Tuning an antibody against a multi-ubiquitin domain-containing protein

The starting design is an antibody Fv whose heavy and light chains rest against the strands and neighboring loops of a multi-ubiquitin domain-containing protein from Domibacillus epiphyticus. Every structure here is predicted, and every binding outcome is inferred from those predictions, not measured.

Target: MITLTKNKDLNLTVVNIEEHSKEGKPVPKHNVNYKFRVDKIMVVSETRFLTGRNILIKAGLVPPDNYRLDMKLKGGSTRKIELDEEVDFATPGLERFLTLPLDQTEGTCNGTIA

Starting design: VH: EVQLVESGGGLIQPGGSLRLSCAASGFIFVGDWRSWVRQAPGKGLEWVSVITDDGETYYADSVKGRFTISRDNSKNTLYLQMSSLRAEDTAVYYCARNHMSIILYWGQGTMVTVSS VL: DIQMTQSPFTLSASVGDRVTITCRASQSIDEDLNWYQQKPGKAPKLLIYAAILLASGVPSRFSGSESGTDFTLTISSLQPEDFATYYCQQDGSYPHTFGQGTKVEIK

Here is the predicted structure of the unmutated complex.
Amino acid sequence: MITLTKNKDLNLTVVNIEEHSKEGKPVPKHNVNYKFRVDKIMVVSETRFLTGRNILIKAGLVPPDNYRLDMKLKGGSTRKIELDEEVDFATPGLERFLTLPLDQTEGTCNGTIA
Amino acid sequence: EVQLVESGGGLIQPGGSLRLSCAASGFIFVGDWRSWVRQAPGKGLEWVSVITDDGETYYADSVKGRFTISRDNSKNTLYLQMSSLRAEDTAVYYCARNHMSIILYWGQGTMVTVSS
Amino acid sequence: DIQMTQSPFTLSASVGDRVTITCRASQSIDEDLNWYQQKPGKAPKLLIYAAILLASGVPSRFSGSESGTDFTLTISSLQPEDFATYYCQQDGSYPHTFGQGTKVEIK
């Protein structure tokens, strides 16, 4: 049983996306783990890309279909992230993520079947 | 629609005790915190207490040690046990349903009057 | 405790006016600020969370902004249904204090 991948994971730098964006530093595109906030929850991604669905799952917001997700960019603008949309953690100016539960009549089993 | 229905308010003498209840509709979700907020007649809103989805509790200084927030998830019901009541506790008490710290839904309120 | 200082306490405005309400935190709270609307005899309703995001179903004439510890609620064109009392609330630090409220009255 070979475990070489596990050793690489233990040595990777963790980059705080929000700190980098506020300091005007680019977020590395390779060989790092990505730390970010979803609401007040600290999350670490071992991959540069996650879907909105997987961001919510990593934050423990399950089922992800019950939540809306927005990203906040440097300068105060926000953008809604769809559940199947991929997010690049190296996006310039990306600071954090914010959520709100969907209306229980809209964001539950009935509203997502298409 | 999410509904919150408070009960248990009324007239009580200073030093007395009272238990408020709040029945909620719908399912319980991750980050489903519950709060009590009060409003004295003609006054603004005052945050009273919150209970998190994992059972941590926090209180305003004005009620700490006298009030206890609790929840029964099997009944989807929130409680506020009030003791050592004072005239300044007179208010409408709103039950609230949160997304974490954000208050999303409010009940209609139940009136608590503390008077001799 | 973080104090939230809201101004003005009361304002009179006409339908169609641009209305601005200010809330100042006594210390940094990031964007952890919510706005609520309360009509007489009714429970409050969430308008804005995280200083700038509109809650579901809130009309686009409402907007929020932040600058340091100063936060603003703006109604771009006041409608008859907007006459109410507005509260800010910080949720960055316990206790989650409210501002004193701003009553918006018809002129």
């Amino acid at each position: 049983m070979i475990t070489l991948t596990k050793n690489k994971d233990l040595n990777l730098t963790v980059v705080n996306i929000e700190e980098h964006s506020k300091e005007g530093k680019p977020v590395p595109k390779h060989n790092v783990n990505y730390k970010f906030r979803v609401d007040k929850i600290m999350v670490v991604s071992e991959t540069r890309f996650l879907t909105g669905r997987n961001i919510l799952i990593k934050a423990g917001l399950v089922p992800p279909d019950n939540y809306r997700l927005d990203m906040k960019l440097k300068g105060g603008s926000t953008r809604k992230i769809e559940l199947d949309e991929e997010v690049d953690f190296a996006t310039p100016g990306l600071e954090r993520f914010l959520t709100l539960p969907l209306d229980q009549t809209e964001g539950t089993c009935n509203g997502t079947i298409a | 629609e999410v509904q919150l229905v408070e009960s248990g308010g009324g007239l009580i003498q200073p030093g007395g005790s009272l238990r408020l209840s709040c029945a909620a509709s719908g399912f319980i979700f991750v980050g489903d915190w519950r709060s009590w907020v009060r409003q004295a007649p003609g006054k603004g809103l005052e945050w009273v207490s919150v209970i998190t989805d994992d059972g941590e509790t926090y209180y305003a200084d004005s009620v700490k040690g006298r009030f206890t927030i609790s929840r029964d998830n099997s009944k989807n019901t929130l409680y506020l046990q009030m003791s050592s009541l004072r005239a300044e506790d007179t208010a409408v008490y709103y039950c609230a349903r949160n997304h974490m710290s954000i208050i999303l839904y409010w009940g209609q309120g139940t009136m608590v009057t503390v008077s001799s | 405790d973080i104090q939230m200082t809201q101004s003005p306490f009361t304002l009179s405005a006409s339908v169609g006016d641009r209305v601005t309400i200010t809330c100042r935190a006594s210390q940094s709270i990031d964007e952890d600020l919510n706005w609520y609307q309360q009509k007489p005899g009714k429970a409050p309703k969430l308008l804005i969370y995280a200083a700038i995001l509109l809650a579901s179903g809130v009309p686009s004439r409402f907007s929020g902004s932040e600058s340091g510890t100063d936060f603003t609620l703006t109604i771009s064109s006041l409608q008859p249904e907007d006459f109410a009392t507005y509260y800010c609330q910080q949720d960055g630090s316990y206790p989650h204090t409210f501002g004193q409220g701003t009553k918006v009255e018809i002129k």

Numbering is sequential along each chain. Antibody residues are marked heavy or light, and the rest are the target's. Heavy H99 hydrogen-bonds to D39 and T99, hydrophobic side chains cover L98, L100 and P101, and light-chain acids pair with R37, K72 and R96. Each step alters the best design so far, called the parent sequence.

What happens when light A50V enlarges the alanine resting on L98?

Result: The calculation disfavors the swap, and it is dropped. No reliable pose emerges, so crowding by the branched valine is only a guess.

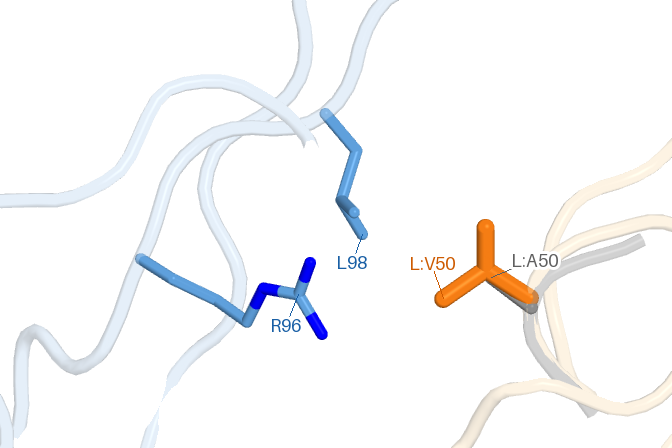
Light A50V near R96 and L98, with the old side chain gray, the new one orange and target residues blue. Only one of the repeated predictions is pictured each time, with dashes for its possible hydrogen bonds; the text follows the consensus of the predictions, so the two can differ.

Light I52 lies against G76 and T78. How does light I52H fare?

Result: It is predicted to be very damaging and is discarded. The model cannot place this antibody with confidence, though the spot may prefer an aliphatic side chain to a polar ring.

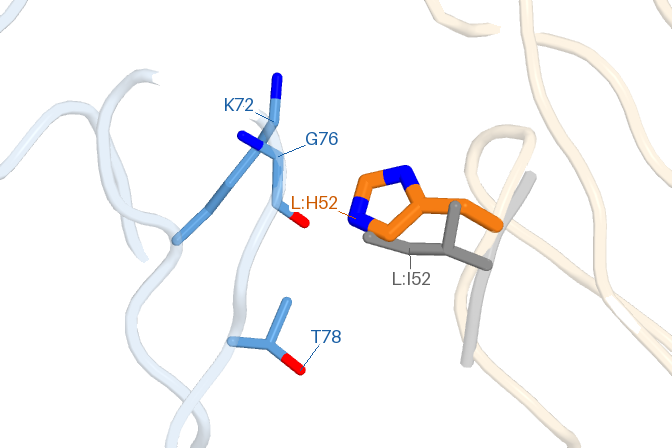
Light I52H beside target K72, G76 and T78.

What does light L53M do to a position touching T78 and L98?

Result: Predicted affinity increases greatly, and this becomes the parent sequence. Methionine keeps both contacts and adds D70, while light D32 and light E66 form salt bridges with K40 and K72, respectively. Its flexible, unbranched chain may let the loop settle better.

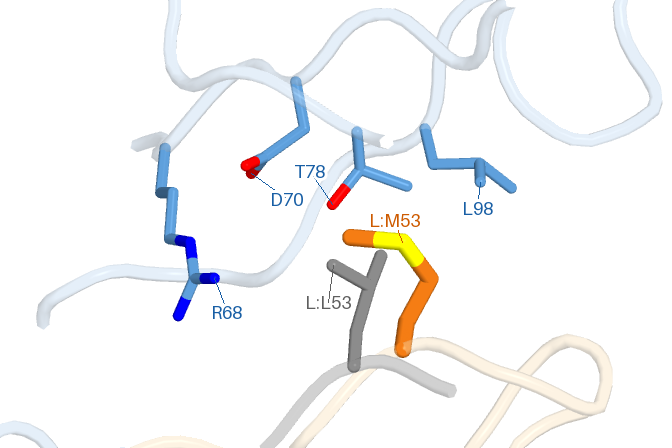
Light L53M among target R68, D70, T78 and L98.

Neither heavy V30 nor heavy D32 has a lasting contact in this parent sequence. What follows from heavy V30A with heavy D32E?

Result: The pair is predicted to be advantageous and is carried forward. The alanine's backbone hydrogen-bonds to Y67, while the glutamate finds no steady partner. A smaller residue may help seat the loop, but neither swap can be credited alone.

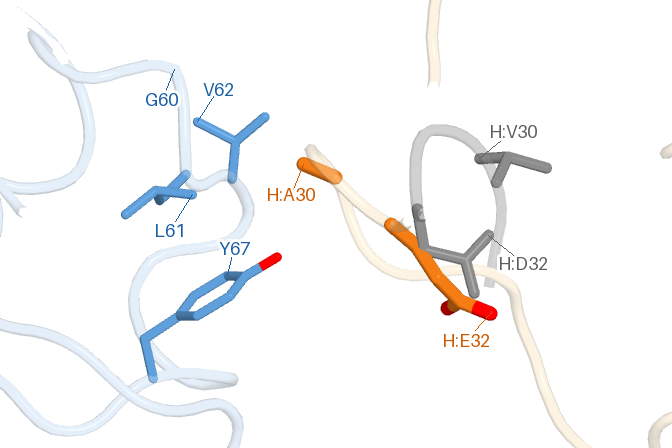
Heavy V30A and heavy D32E near G60, L61, V62 and Y67, with the old binder overlaid on the new pose.

Heavy Y105 grazes L102, D103 and Q104, while light E31 pairs with K72 and R96 close to the acidic E18 and E95. What about heavy Y105N with light E31Y?

Result: The design is less likely to bind, by the model, and is set aside. The asparagine only brushes T108, and the new tyrosine leans on K72 without the glutamate's salt bridges. Losing that attraction may outweigh relief from the nearby acids.

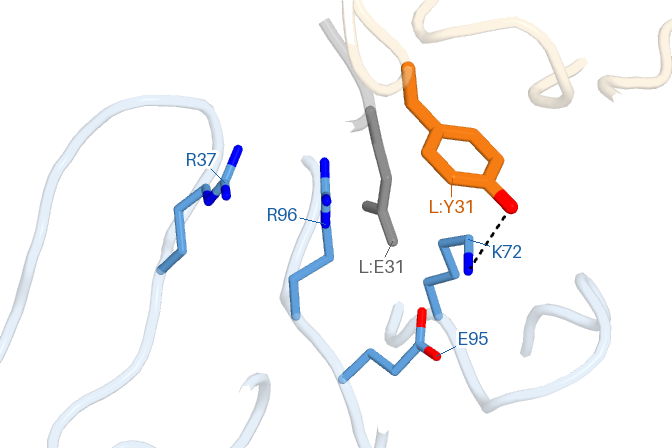
Light E31Y with target R37, K72, E95 and R96.

Light M53 touches D70, T78 and L98. What does the reversal, light M53L, bring?

Result: Predicted affinity decreases, so methionine stays. Leucine now reaches the same residues, suggesting that the difference lies in how the side chain fits rather than in its partners.

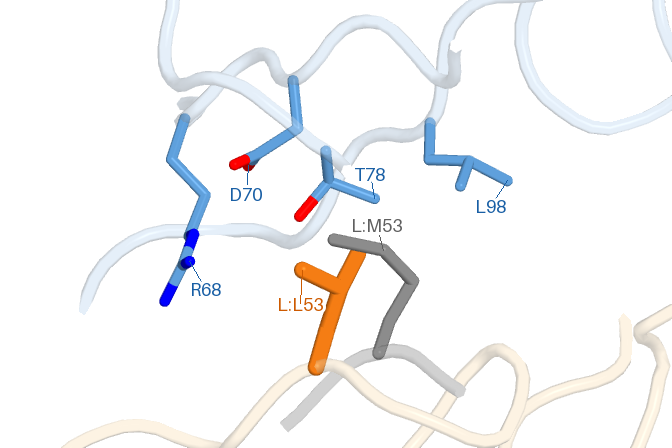
Light M53L among target R68, D70, T78 and L98.

Light D30 forms a salt bridge with R37, as light E31 does with K72 and R96. How do light D30A and light E31I perform together?

Result: They are predicted to destabilize the complex severely and are rejected. Alanine skims R96, and isoleucine lies against K72 and R96. Nonpolar contact appears to be a poor substitute for charge pairing on this basic patch.

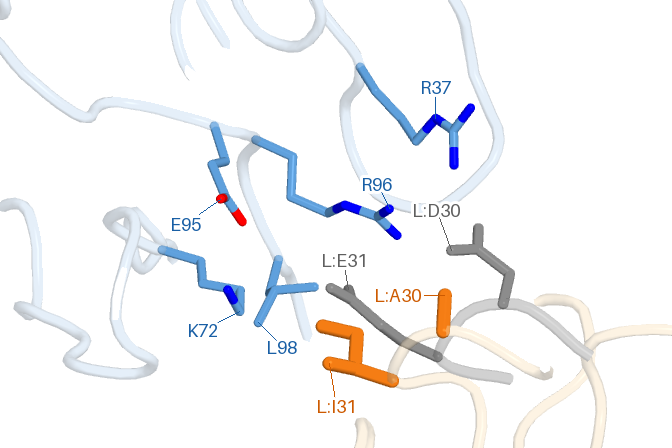
Light D30A and light E31I facing R37, K72, E95, R96 and L98.

What if light A50D puts an acid in place of the alanine on L98?

Result: The calculation strongly disfavors it, and alanine remains. Aspartate still meets L98 but sits near the negative D39. Repulsion and the cost of burying a charge beside leucine are both plausible causes.

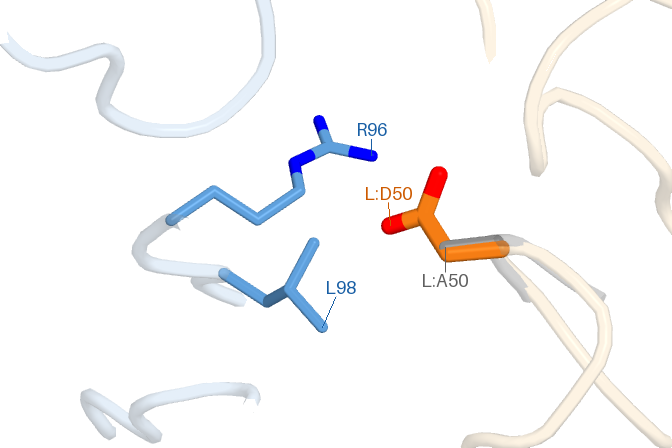
Light A50D beside target R96 and L98.

Light A55 makes only glancing contact with L100. What comes of light A55L?

Result: The swap is predicted to be damaging and is not kept. Leucine hardly engages L100 either, and heavy L104 loses its hold on that residue. The added bulk may disturb neighboring packing.

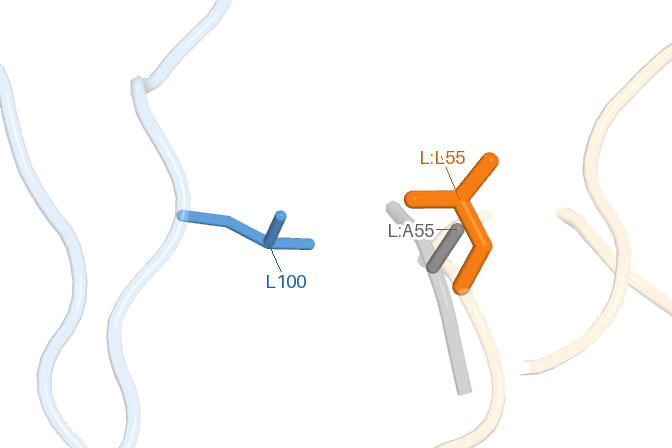
Light A55L next to target L100.

Light D32 pairs with K40, and light I52 rests on K72 and G76. What is the effect of light D32G with light I52S?

Result: Predicted affinity decreases sharply, and the parent sequence stands. Neither small replacement keeps a stable contact. Light D91 picks up a salt bridge to K40, apparently too little to offset the lost charge and packing.

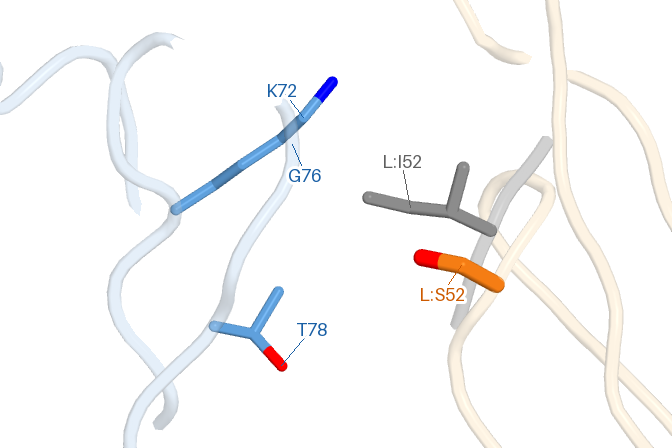
Light I52S with target K72, G76 and T78.

Heavy L104 covers L100 and P101. How does the complex respond to heavy L104G?

Result: The antibody is far less likely to bind, by the model, so leucine is retained. Glycine merely grazes Q104, the pose shifts and heavy F29 leaves P101. A hydrophobic side chain here probably helps anchor the heavy chain.

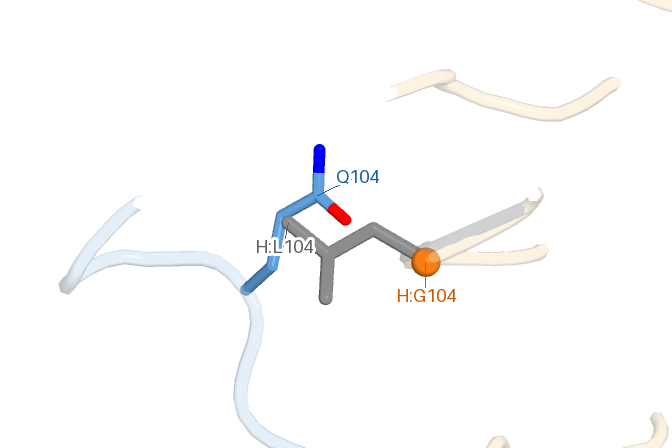
Heavy L104G near Q104, with the old binder overlaid on the new pose.

Heavy F27 touches N66 and Q104, with a backbone hydrogen bond to the latter, and light D30 pairs with R37. What do heavy F27L and light D30L produce?

Result: The calculation disfavors the pair, and both are dropped. Heavy L27 has no lasting contact, and light L30 holds R37 only through its backbone. Losing either the aromatic ring or the charge could be responsible.

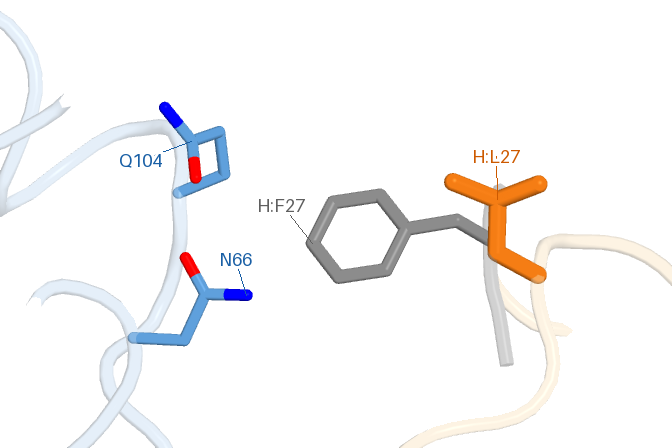
Heavy F27L beside target N66 and Q104.

Light Y49 sits on L100, and light A50 on L98. What happens with light Y49R and light A50P?

Result: They are predicted to be highly damaging and are discarded. Both contacts survive, and arginine adds a hydrogen bond to the T99 backbone, so local contacts do not explain the outcome. Proline may distort the loop, or arginine's charge may suit the leucine patch poorly.

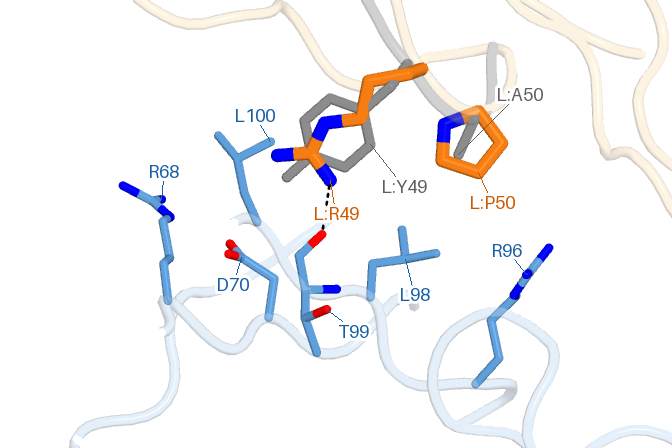
Light Y49R and light A50P with target R68, D70, R96, L98, T99 and L100.

Heavy A30 bonds to Y67 through its backbone, and heavy L104 lies over L100 and P101. How do heavy A30P and heavy L104I compare?

Result: They are predicted to be tolerated, with little change, and the parent sequence stays. Proline loses the Y67 bond, while isoleucine meets P101 and Q104 in a shifted pose. New contacts, including a salt bridge from heavy R97 to D103, may balance the losses.

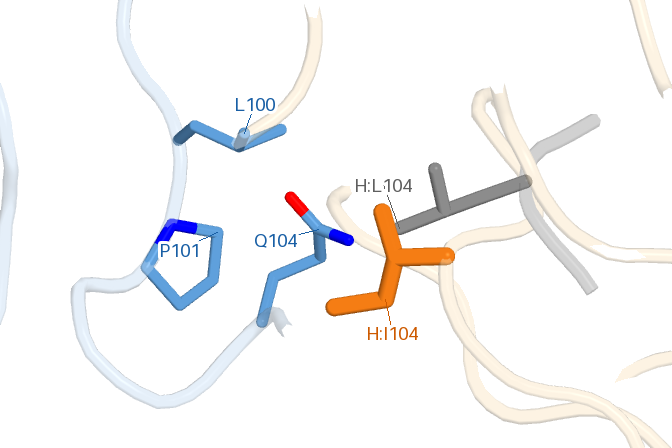
Heavy L104I near target L100, P101 and Q104.

Heavy F29 touches N66, Y67, P101 and Q104, and the backbone of light D91 bonds to K40. What about heavy F29S with light D91E?

Result: Predicted affinity is about the same, and the pair is not adopted. Serine only brushes Y67 and Q104, while glutamate keeps the backbone bond and adds a salt bridge to K40. A gain in one place may cancel a loss in the other.

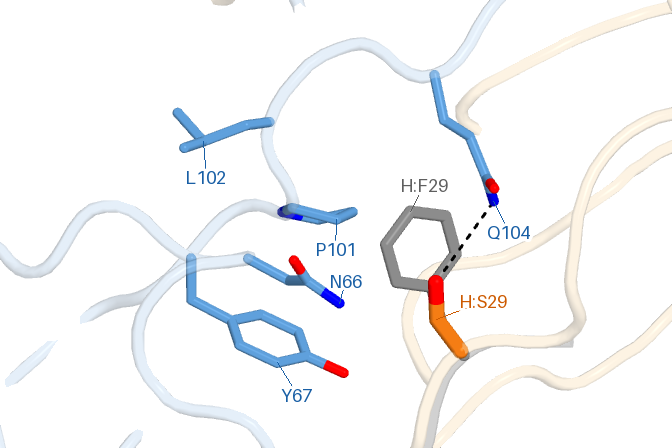
Heavy F29S among target N66, Y67, P101, L102 and Q104.

Heavy G31 and heavy D53 have no steady partners on the target. What do heavy G31Y and heavy D53H do?

Result: They are predicted to stabilize the complex, and both are kept. Tyrosine nestles against I41, G60 and L61 and hydrogen-bonds to the A59 backbone, while histidine makes no lasting contact. The tyrosine, with its nonpolar ring and polar tip, is the likelier contributor, though it is not tested alone.

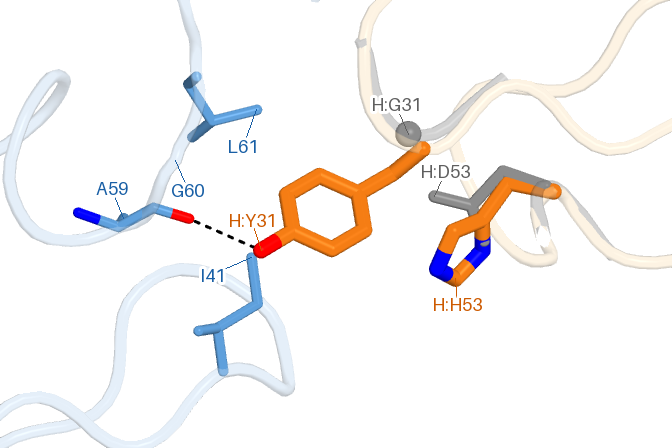
Heavy G31Y and heavy D53H with target I41, A59, G60 and L61.

The best design overall carries light L53M and heavy V30A, G31Y, D32E and D53H. By the model, it is far more likely to bind than the start, and its interface is confidently predicted.

Final design: VH: EVQLVESGGGLIQPGGSLRLSCAASGFIFAYEWRSWVRQAPGKGLEWVSVITHDGETYYADSVKGRFTISRDNSKNTLYLQMSSLRAEDTAVYYCARNHMSIILYWGQGTMVTVSS VL: DIQMTQSPFTLSASVGDRVTITCRASQSIDEDLNWYQQKPGKAPKLLIYAAIMLASGVPSRFSGSESGTDFTLTISSLQPEDFATYYCQQDGSYPHTFGQGTKVEIK

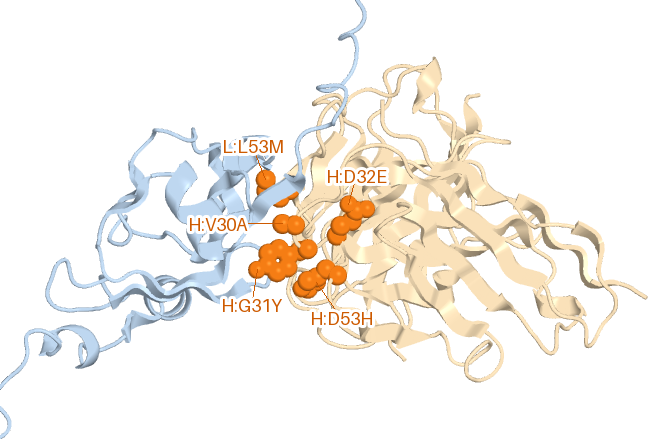
The final complex, with the target pale blue, the binder pale orange and side chains that differ from the start as orange spheres.

What does this target want from a binder? The predictions favor well-fitted hydrophobic cover over L98, L100 and P101: a small alanine at light 50, a flexible methionine at light 53 and an aliphatic side chain at heavy 104, with light Y49 and light I52 alongside. They also favor acids at light 30, 31 and 32, facing R37, K72, R96 and K40. On the heavy chain, the preferred design has an aromatic at 27 against Q104, alanine at 30 and tyrosine at 31 beside I41 and L61, though this evidence comes from paired swaps. Heavy H99 and heavy M100 hold the region around D39 in both the starting and final models, but are never varied.

The predictions disfavor branching or negative charge at light 50, polar residues at light 52, extra bulk at light 55, glycine at heavy 104, and combinations that strip the light-chain acids from their basic partners.